Student: The target is a GLPGLI family protein from Flavobacterium: MKTKQIFFFLLFTCSLICYSQTVKGIYTIQPLKGVGDTSELSERAKKPLYFSYTYAKNKSLQELIEGGGTFIDTIYNEYKEVPGEKFASKSVTNRPKKGFYYKDFTSSNYRVYSEKNNIEIYVSDNLPTYEWKLENESKTISGYNCKKATTIKKSLSRTINIVAWYCEDIAINDGPLDFSGLPGFIIQIENNDTTIIKFEKIKIISNTTTEIVLPEIASKPITIKEYETNTLNGK

The starting minibinder is: MKEIIIRAPLDISDEDFDNPEIALQALAKVLGLDDLDGYDSITFRARLKKENGKKVLYVYFGDEEIKIIDI

Predicted complex (target, then binder):
């Protein structure tokens, strides 16, 4: 009987206080150009989207906080064959009004929600993976020592060249949107010459009990494959 | 310039292109695009004409001319 009491005392005194590291940030999605009649952006379309980012306990949550919505503007262009004459183009900008990205790296679970022009998209799938090529290039971005990596993302109509700048000093293998899988934290993503995604603020907070909670959505999610199939069929 | 001809019901006017929701619906019907390959902004010109007693919508997008004839 005394031997069991000593064993229980040893188990009790081996209790560990677990502290986790939390990373909080704000990143922007800065469009650089549009498509169609002109690549020029309207004044409203030049303003970026802002996302909050939180990482804790092998999970991350990113939420749209500013710059969303759908709007139409007029852009005046010069007609090159008749110098001095201007014509008007309509510029339609279609951004989510609400949205989030959720990643659980323990289970490789991925969720994305978007409400765009009164259309709801809710996706649940395995975390997307990227085949990164690590490049021999370094630079400082916002005070972080970053290394360059590249990959290719194929879309329905074209190839997208992705450049990532990641910081090894932040030991979290995550990034904005669905990007991850580099040996460090992705500070910046460049999509061809059309978009820059960049962390503007990053704070590392020690000794927190922060928990990432998946937001509740009433509708049932679809897979990435189902979403892509619906897009190809024009919904 | 590439020309595409579509015959479909038109319930649209020139004012509808100043409303972003209606403009997106018209553009999606013409282009079949819900996702713009990483662009969030599209520029186009549209003209609504009456030809042979029917509404005809001309949409110009890059090098494409899309002609939608009301049925």
């Amino acid at each position: 009987m005394k031997t069991k009491q000593i064993f229980f005392f040893l188990l009790f005194t081996c209790s560990l206080i677990c502290y986790s590291q939390t990373v909080k940030g704000i990143y922007t999605i800065q469009p650089l150009k549009g498509v169609g009649d002109t690549s020029e952006l309207s004044e409203r379309a030049k303003k970026p989207l802002y996302f909050s980012y939180t990482y804790a306990k092998n999970k991350s949550l990113q939420e749209l906080i500013e710059g969303g919505g759908t709007f139409i503007d007029t852009i005046y262009n010069e007609y090159k064959e008749v110098p001095g004459e201007k014509f008007a183009s309509k510029s339609v900008t279609n951004r989510p009004k609400k949205g989030f990205y959720y990643k659980d790296f323990t289970s490789s679970n991925y969720r994305v929600y978007s409400e765009k022009n009164n259309i709801e998209i809710y996706v649940s799938d395995n975390l997307p993976t990227y085949e990164w090529k690590l490049e021999n290039e370094s630079k400082t971005i916002s005070g972080y020592n970053c290394k360059k990596a590249t990959t290719i993302k194929k879309s329905l109509s074209r190839t997208i060249n992705i450049v990532a700048w990641y910081c090894e000093d932040i030991a979290i293998n995550d990034g904005p949107l669905d990007f991850s899988g580099l040996p460090g934290f992705i500070i910046q993503i460049e999509n061809n010459d059309t978009t820059i995604i960049k962390f503007e603020k990053i704070k590392i907070i020690s000794n927190t009990t922060t928990e990432i909670v998946l937001p509740e959505i009433a509708s049932k999610p679809i897979t990435i494959k189902e979403y892509e199939t619906n897009t190809l069929n024009g919904k | 310039m590439k020309e595409i001809i579509i015959r479909a019901p038109l319930d649209i006017s020139d004012e509808d292109f100043d409303n972003p929701e209606i403009a997106l619906q018209a553009l999606a019907k013409v282009l079949g695009l819900d996702d713009l390959d990483g662009y969030d902004s599209i520029t186009f010109r549209a003209r609504l004409k009456k030809e042979n007693g029917k509404k005809v919508l001309y949409v110009y997008f890059g090098d494409e001319e899309i002609k939608i004839i009301d049925i």

All structures and binding outcomes here are computed predictions, not measurements.

How would you categorise the binder substitution E21I?

Tutor: Affinity-neutral, as predicted. E21, in the binder's second helix, only grazes target N117. Isoleucine instead rests against target I72, but binder L24 and R45 lose packing elsewhere. The changes may cancel out, and the starting design stays as the reference, the best so far.

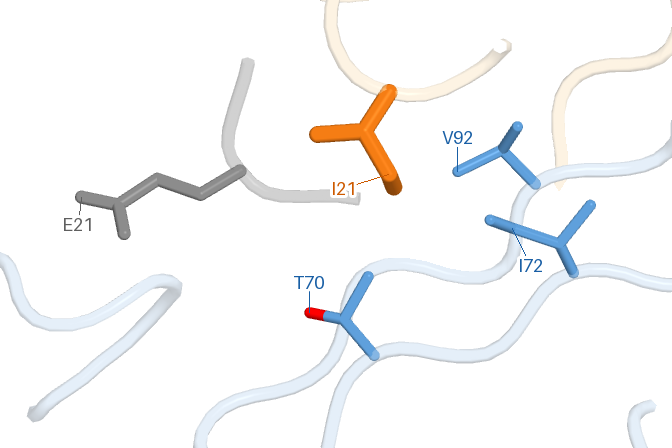
E21I near target T70, I72 and V92, with the old binder overlaid on the new pose, the old side chain gray, the new one orange and target residues blue. Dashes in these pictures mark polar contacts in a single prediction; some don't hold up in repeat predictions, and the text doesn't count them.

Student: Is F17M+D35Q+Y39L an upgrade over the reference?

Tutor: No, it's a predicted downgrade. Binder F17 and D35 make only glancing contacts, whereas the loop residue Y39 lies against target K33, G34, V35 and T194. Losing that broad ring may matter, but the variant cannot be placed reliably, and the substitutions are not separated.

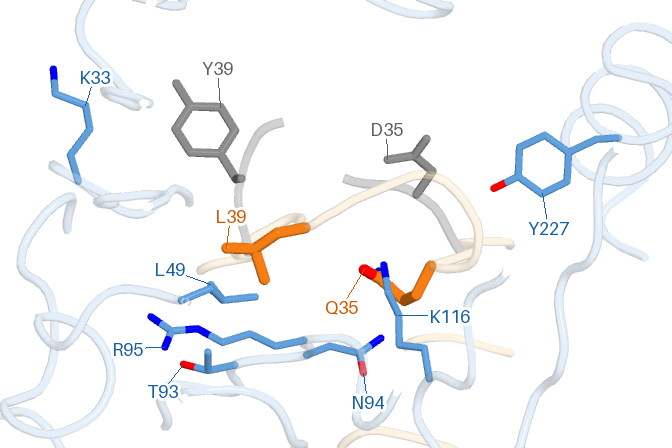
Y39L and D35Q overlaid on the earlier pose, near target K33, N94, R95 and Y227.

Student: Classify the effect of P20N+F44Q on affinity.

Tutor: Affinity-reducing in the model. Binder P20, in the second helix, touches target I72. Binder F44, in the second strand, pairs its backbone with target K90 and packs against K90 and V92. Polar amides probably suit these nonpolar contacts poorly, though the new pose is uncertain.

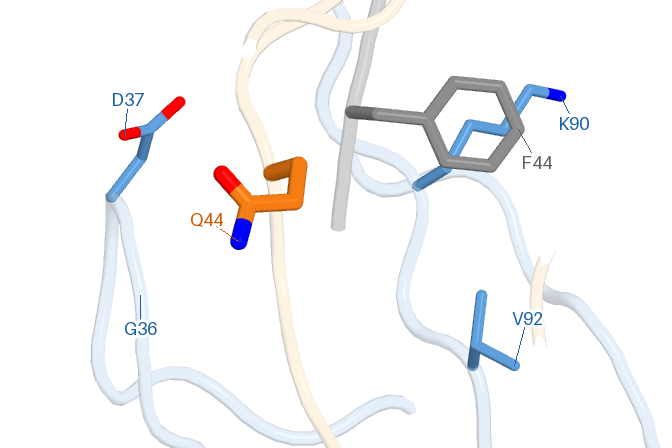
F44Q with target G36, D37, K90 and V92.

Student: How does D34M+Y39S fare against the reference?

Tutor: It is predicted to fare worse. Binder D34 has no stable contact from its loop, and serine is too small to cover the target surface under Y39. Either substitution could be responsible, and there is no dependable pose to examine.

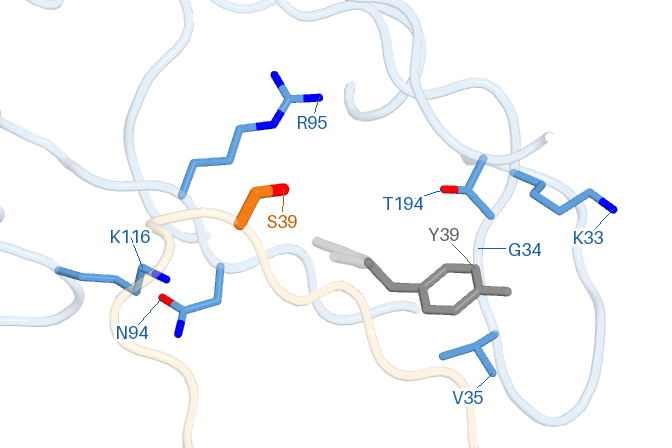
Y39S overlaid on the earlier pose, near target K33, G34, V35 and T194.

Student: What is the expected effect of Y39Q+I42V?

Tutor: It is expected to diminish binding. Binder I42 pairs its backbone with target V92 and leans on target V35. Valine suits a strand but has less reach, and the ring at binder position 39 goes too. With no trustworthy pose, the cause stays open.

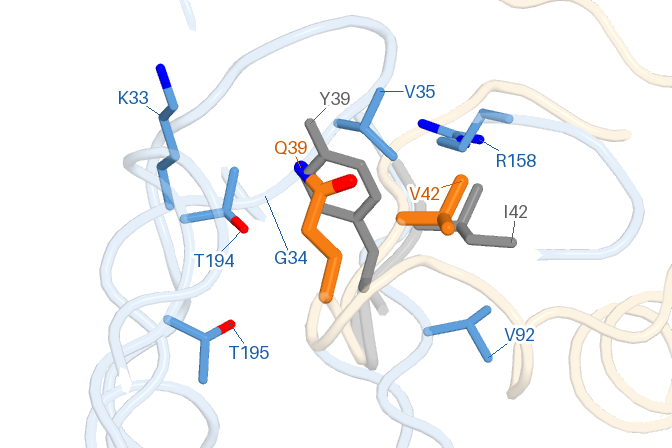
Y39Q+I42V with target K33, G34, V35, V92 and T194.

Student: What verdict would you give F44R?

Tutor: Unfavourable; predicted binding goes down, and the complex is no longer well defined. This round isolates binder position 44. Arginine replaces the ring beside target K90 and V92, plausibly sacrificing hydrophobic packing while bringing like charges together.

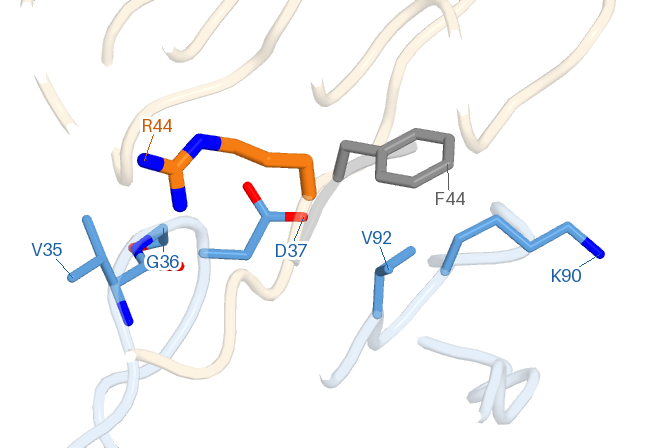
F44R with target V35, G36, D37, K90 and V92.

Student: How would you categorise A23I+F44Y?

Tutor: Strongly affinity-enhancing, by prediction. Binder A23 has no consistent contact, but the larger isoleucine reaches from the second helix to target V92. Y44 keeps the backbone pairing and packing of F44 and also meets target S91. Elsewhere, binder D18 touches target K90, and binder E21 hydrogen-bonds to target N118. Fuller coverage of the target strand may explain the gain, though neither substitution earns the credit alone. Both enter the new reference.

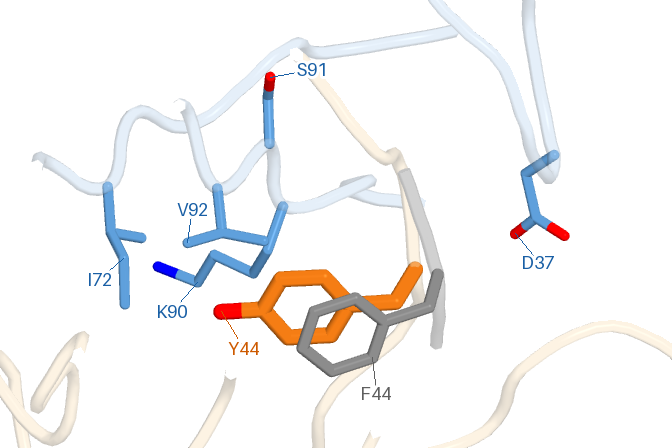
F44Y with target I72, K90, S91 and V92.

Student: Is D11N+Y39L+G62K an upgrade over that reference?

Tutor: Yes, it's a predicted upgrade, and all three carry forward. Binder loop position 11 has no steady contact before or after. L39 gives up the tyrosine's packing and merely brushes target N94 and R158. Where glycine only skims target D37, K62 makes a backbone hydrogen bond, and binder T43 regains backbone pairing with that same residue. These bonds may outweigh the lost packing. Despite the earlier rounds, Y39 is evidently replaceable in this setting.

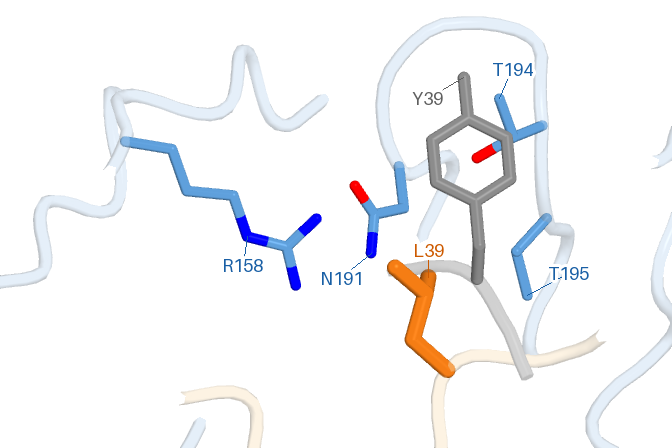
Y39L near target R158, N191, T194 and T195, with the old binder overlaid on the new pose.

Student: Classify the L33F+Y44M variant.

Tutor: Sharply affinity-reducing in the model, with no reliable placement. Binder L33, in a loop, sits against target T231, where phenylalanine might be too bulky. Flexible methionine may also be a poor substitute for the flat ring over target K90, S91 and V92. Either could contribute.

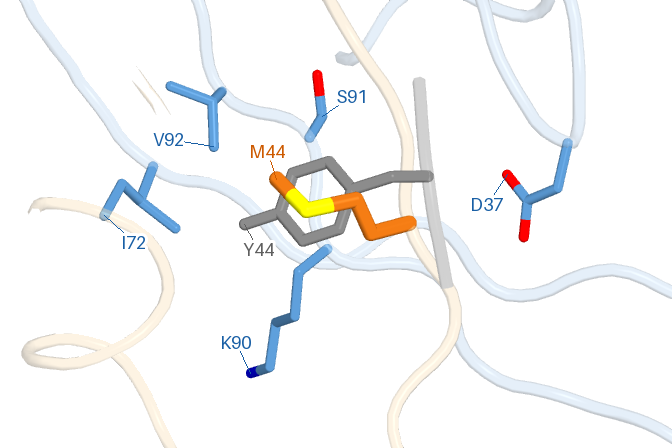
Y44M with target I72, K90, S91 and V92.

Student: How does D40R fare against the reference?

Tutor: It fares far worse in the prediction. Binder D40, on the second strand, touches target P31 and forms a salt bridge with target R95. Arginine loses both, only grazing target N94, and the binder shifts. Repulsion from R95 is a reasonable inference.

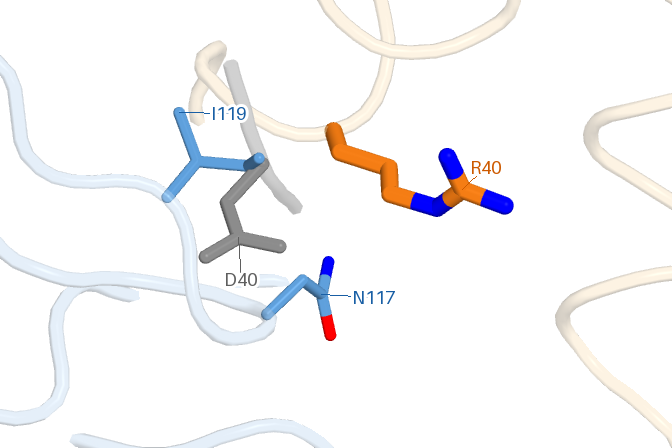
D40R near target N117 and I119, with the old binder overlaid on the new pose.

Student: For my report, what is the expected effect of Y44H?

Tutor: It is expected to diminish binding greatly, and no convincing pose emerges. Histidine is aromatic, but smaller and more polar than phenylalanine or tyrosine. The patch at target K90, S91 and V92 seems to need a larger, more hydrophobic ring.

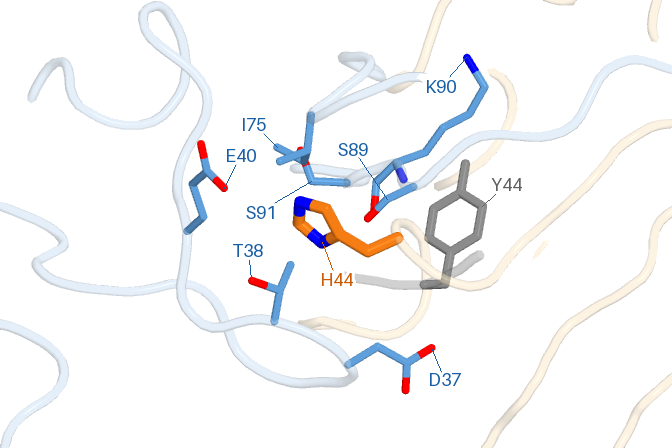
Y44H overlaid on the earlier pose, near target D37, S89, K90 and S91.

Student: What is your verdict on D14Q+L39Q?

Tutor: Very unfavourable; modelled binding drops steeply. Binder position 14, in the first helix, loses a faint contact with target K86. Q39 skims target I29, L49, R95 and P96, a partly nonpolar patch that may prefer leucine. Other contacts are both gained and lost, so the size of the drop is unexplained.

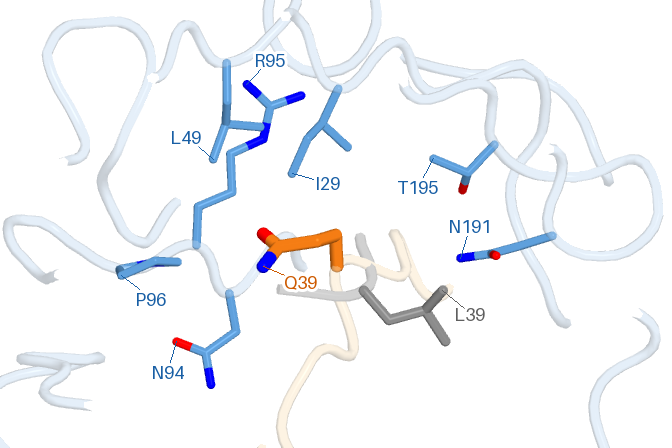
L39Q with target I29, L49, R95 and P96.

Student: How would you categorise D40Y?

Tutor: Affinity-enhancing, as computed, and it becomes the reference. Tyrosine gives up target P31 and the salt bridge to R95, but packs against target V35 and hydrogen-bonds to R158. Binder L33 and D34 gain packing too. A negative charge is therefore not required here: a neutral ring with a polar tip appears to suit a site combining valine and arginines, where a positive charge does not.

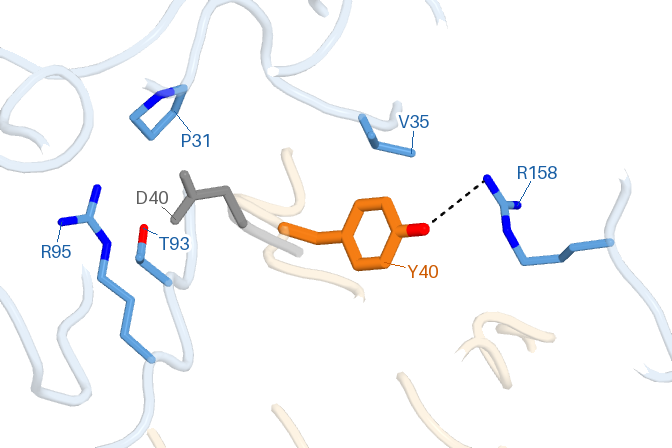
D40Y with target P31, V35, R95 and R158.

Student: Is D37Q+T43E an upgrade?

Tutor: No, it's a large predicted downgrade. In the binder's loop, Q37 hydrogen-bonds to target K153 and D178, but loses the aspartate's salt bridge to K153 and its contacts with target Y101. On the strand, E43 keeps the threonine's backbone pairing with target V35 but loses that with target D37, along with side-chain bonds to both backbones. The longer side chains may fit these polar sites poorly, though their effects cannot be separated.

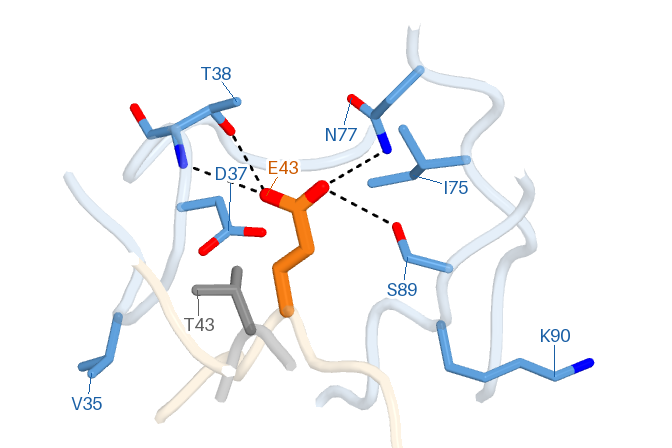
T43E with target V35, D37, T38, I75 and S89.

Student: Classify the L24D variant.

Tutor: Strongly affinity-reducing, by prediction. From the binder's second helix, L24 nestles against target V92, N94 and N117. Aspartate hardly reaches N94, the pose moves, and binder F17 loses its packing on target K86, F87 and A88. A short, charged side chain probably cannot supply the hydrophobic support that positions the helix.

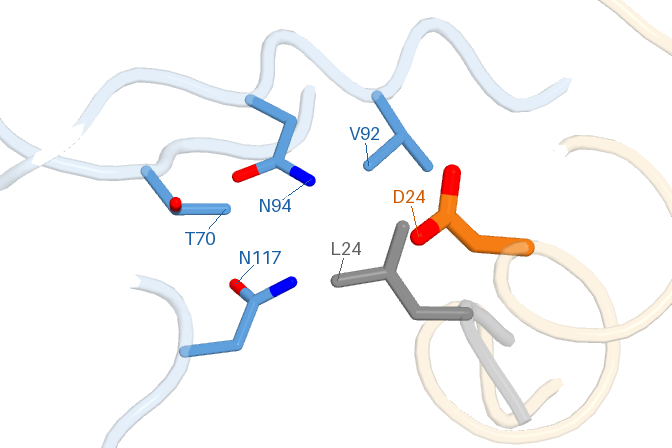
L24D with target T70, V92, N94 and N117.

Student: Which design comes out best overall?

Tutor: The one carrying D11N+A23I+Y39L+D40Y+F44Y+G62K. It is predicted to bind far better than the start, with a confidently modelled interface.

Its sequence is: MKEIIIRAPLNISDEDFDNPEIILQALAKVLGLDDLDGLYSITYRARLKKENGKKVLYVYFKDEEIKIIDI

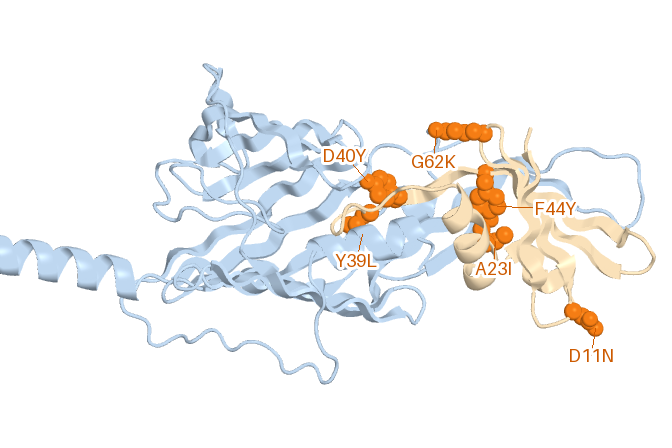
The whole final complex, with the target pale blue, the binder pale orange and side chains that differ from the start as orange spheres.

Student: What does this target want from a binder?

Tutor: The predictions favour a binder strand, S41 through L48, whose backbone pairs with target K86, A88, K90 and V92 on one side and target V35 and D37 on the other. Along it, they favour a large aromatic ring at 44 and tyrosine at 40. On the binder's second helix, they favour hydrophobic side chains over target V92: leucine at 24, and isoleucine at 23 together with Y44.

With less certainty, since these positions only change in combinations, they favour aspartate at binder 37 for target K153, threonine at binder 43 for the target loop's backbone, and binder L39 together with K62. In the final complex, L39 rests on target I29 and L49.

They argue against arginine at binder 40, aspartate at 24, and arginine or histidine at 44. Glutamine or methionine at 44, and serine or glutamine at 39, are also suspect, appearing only in combinations predicted to bind worse.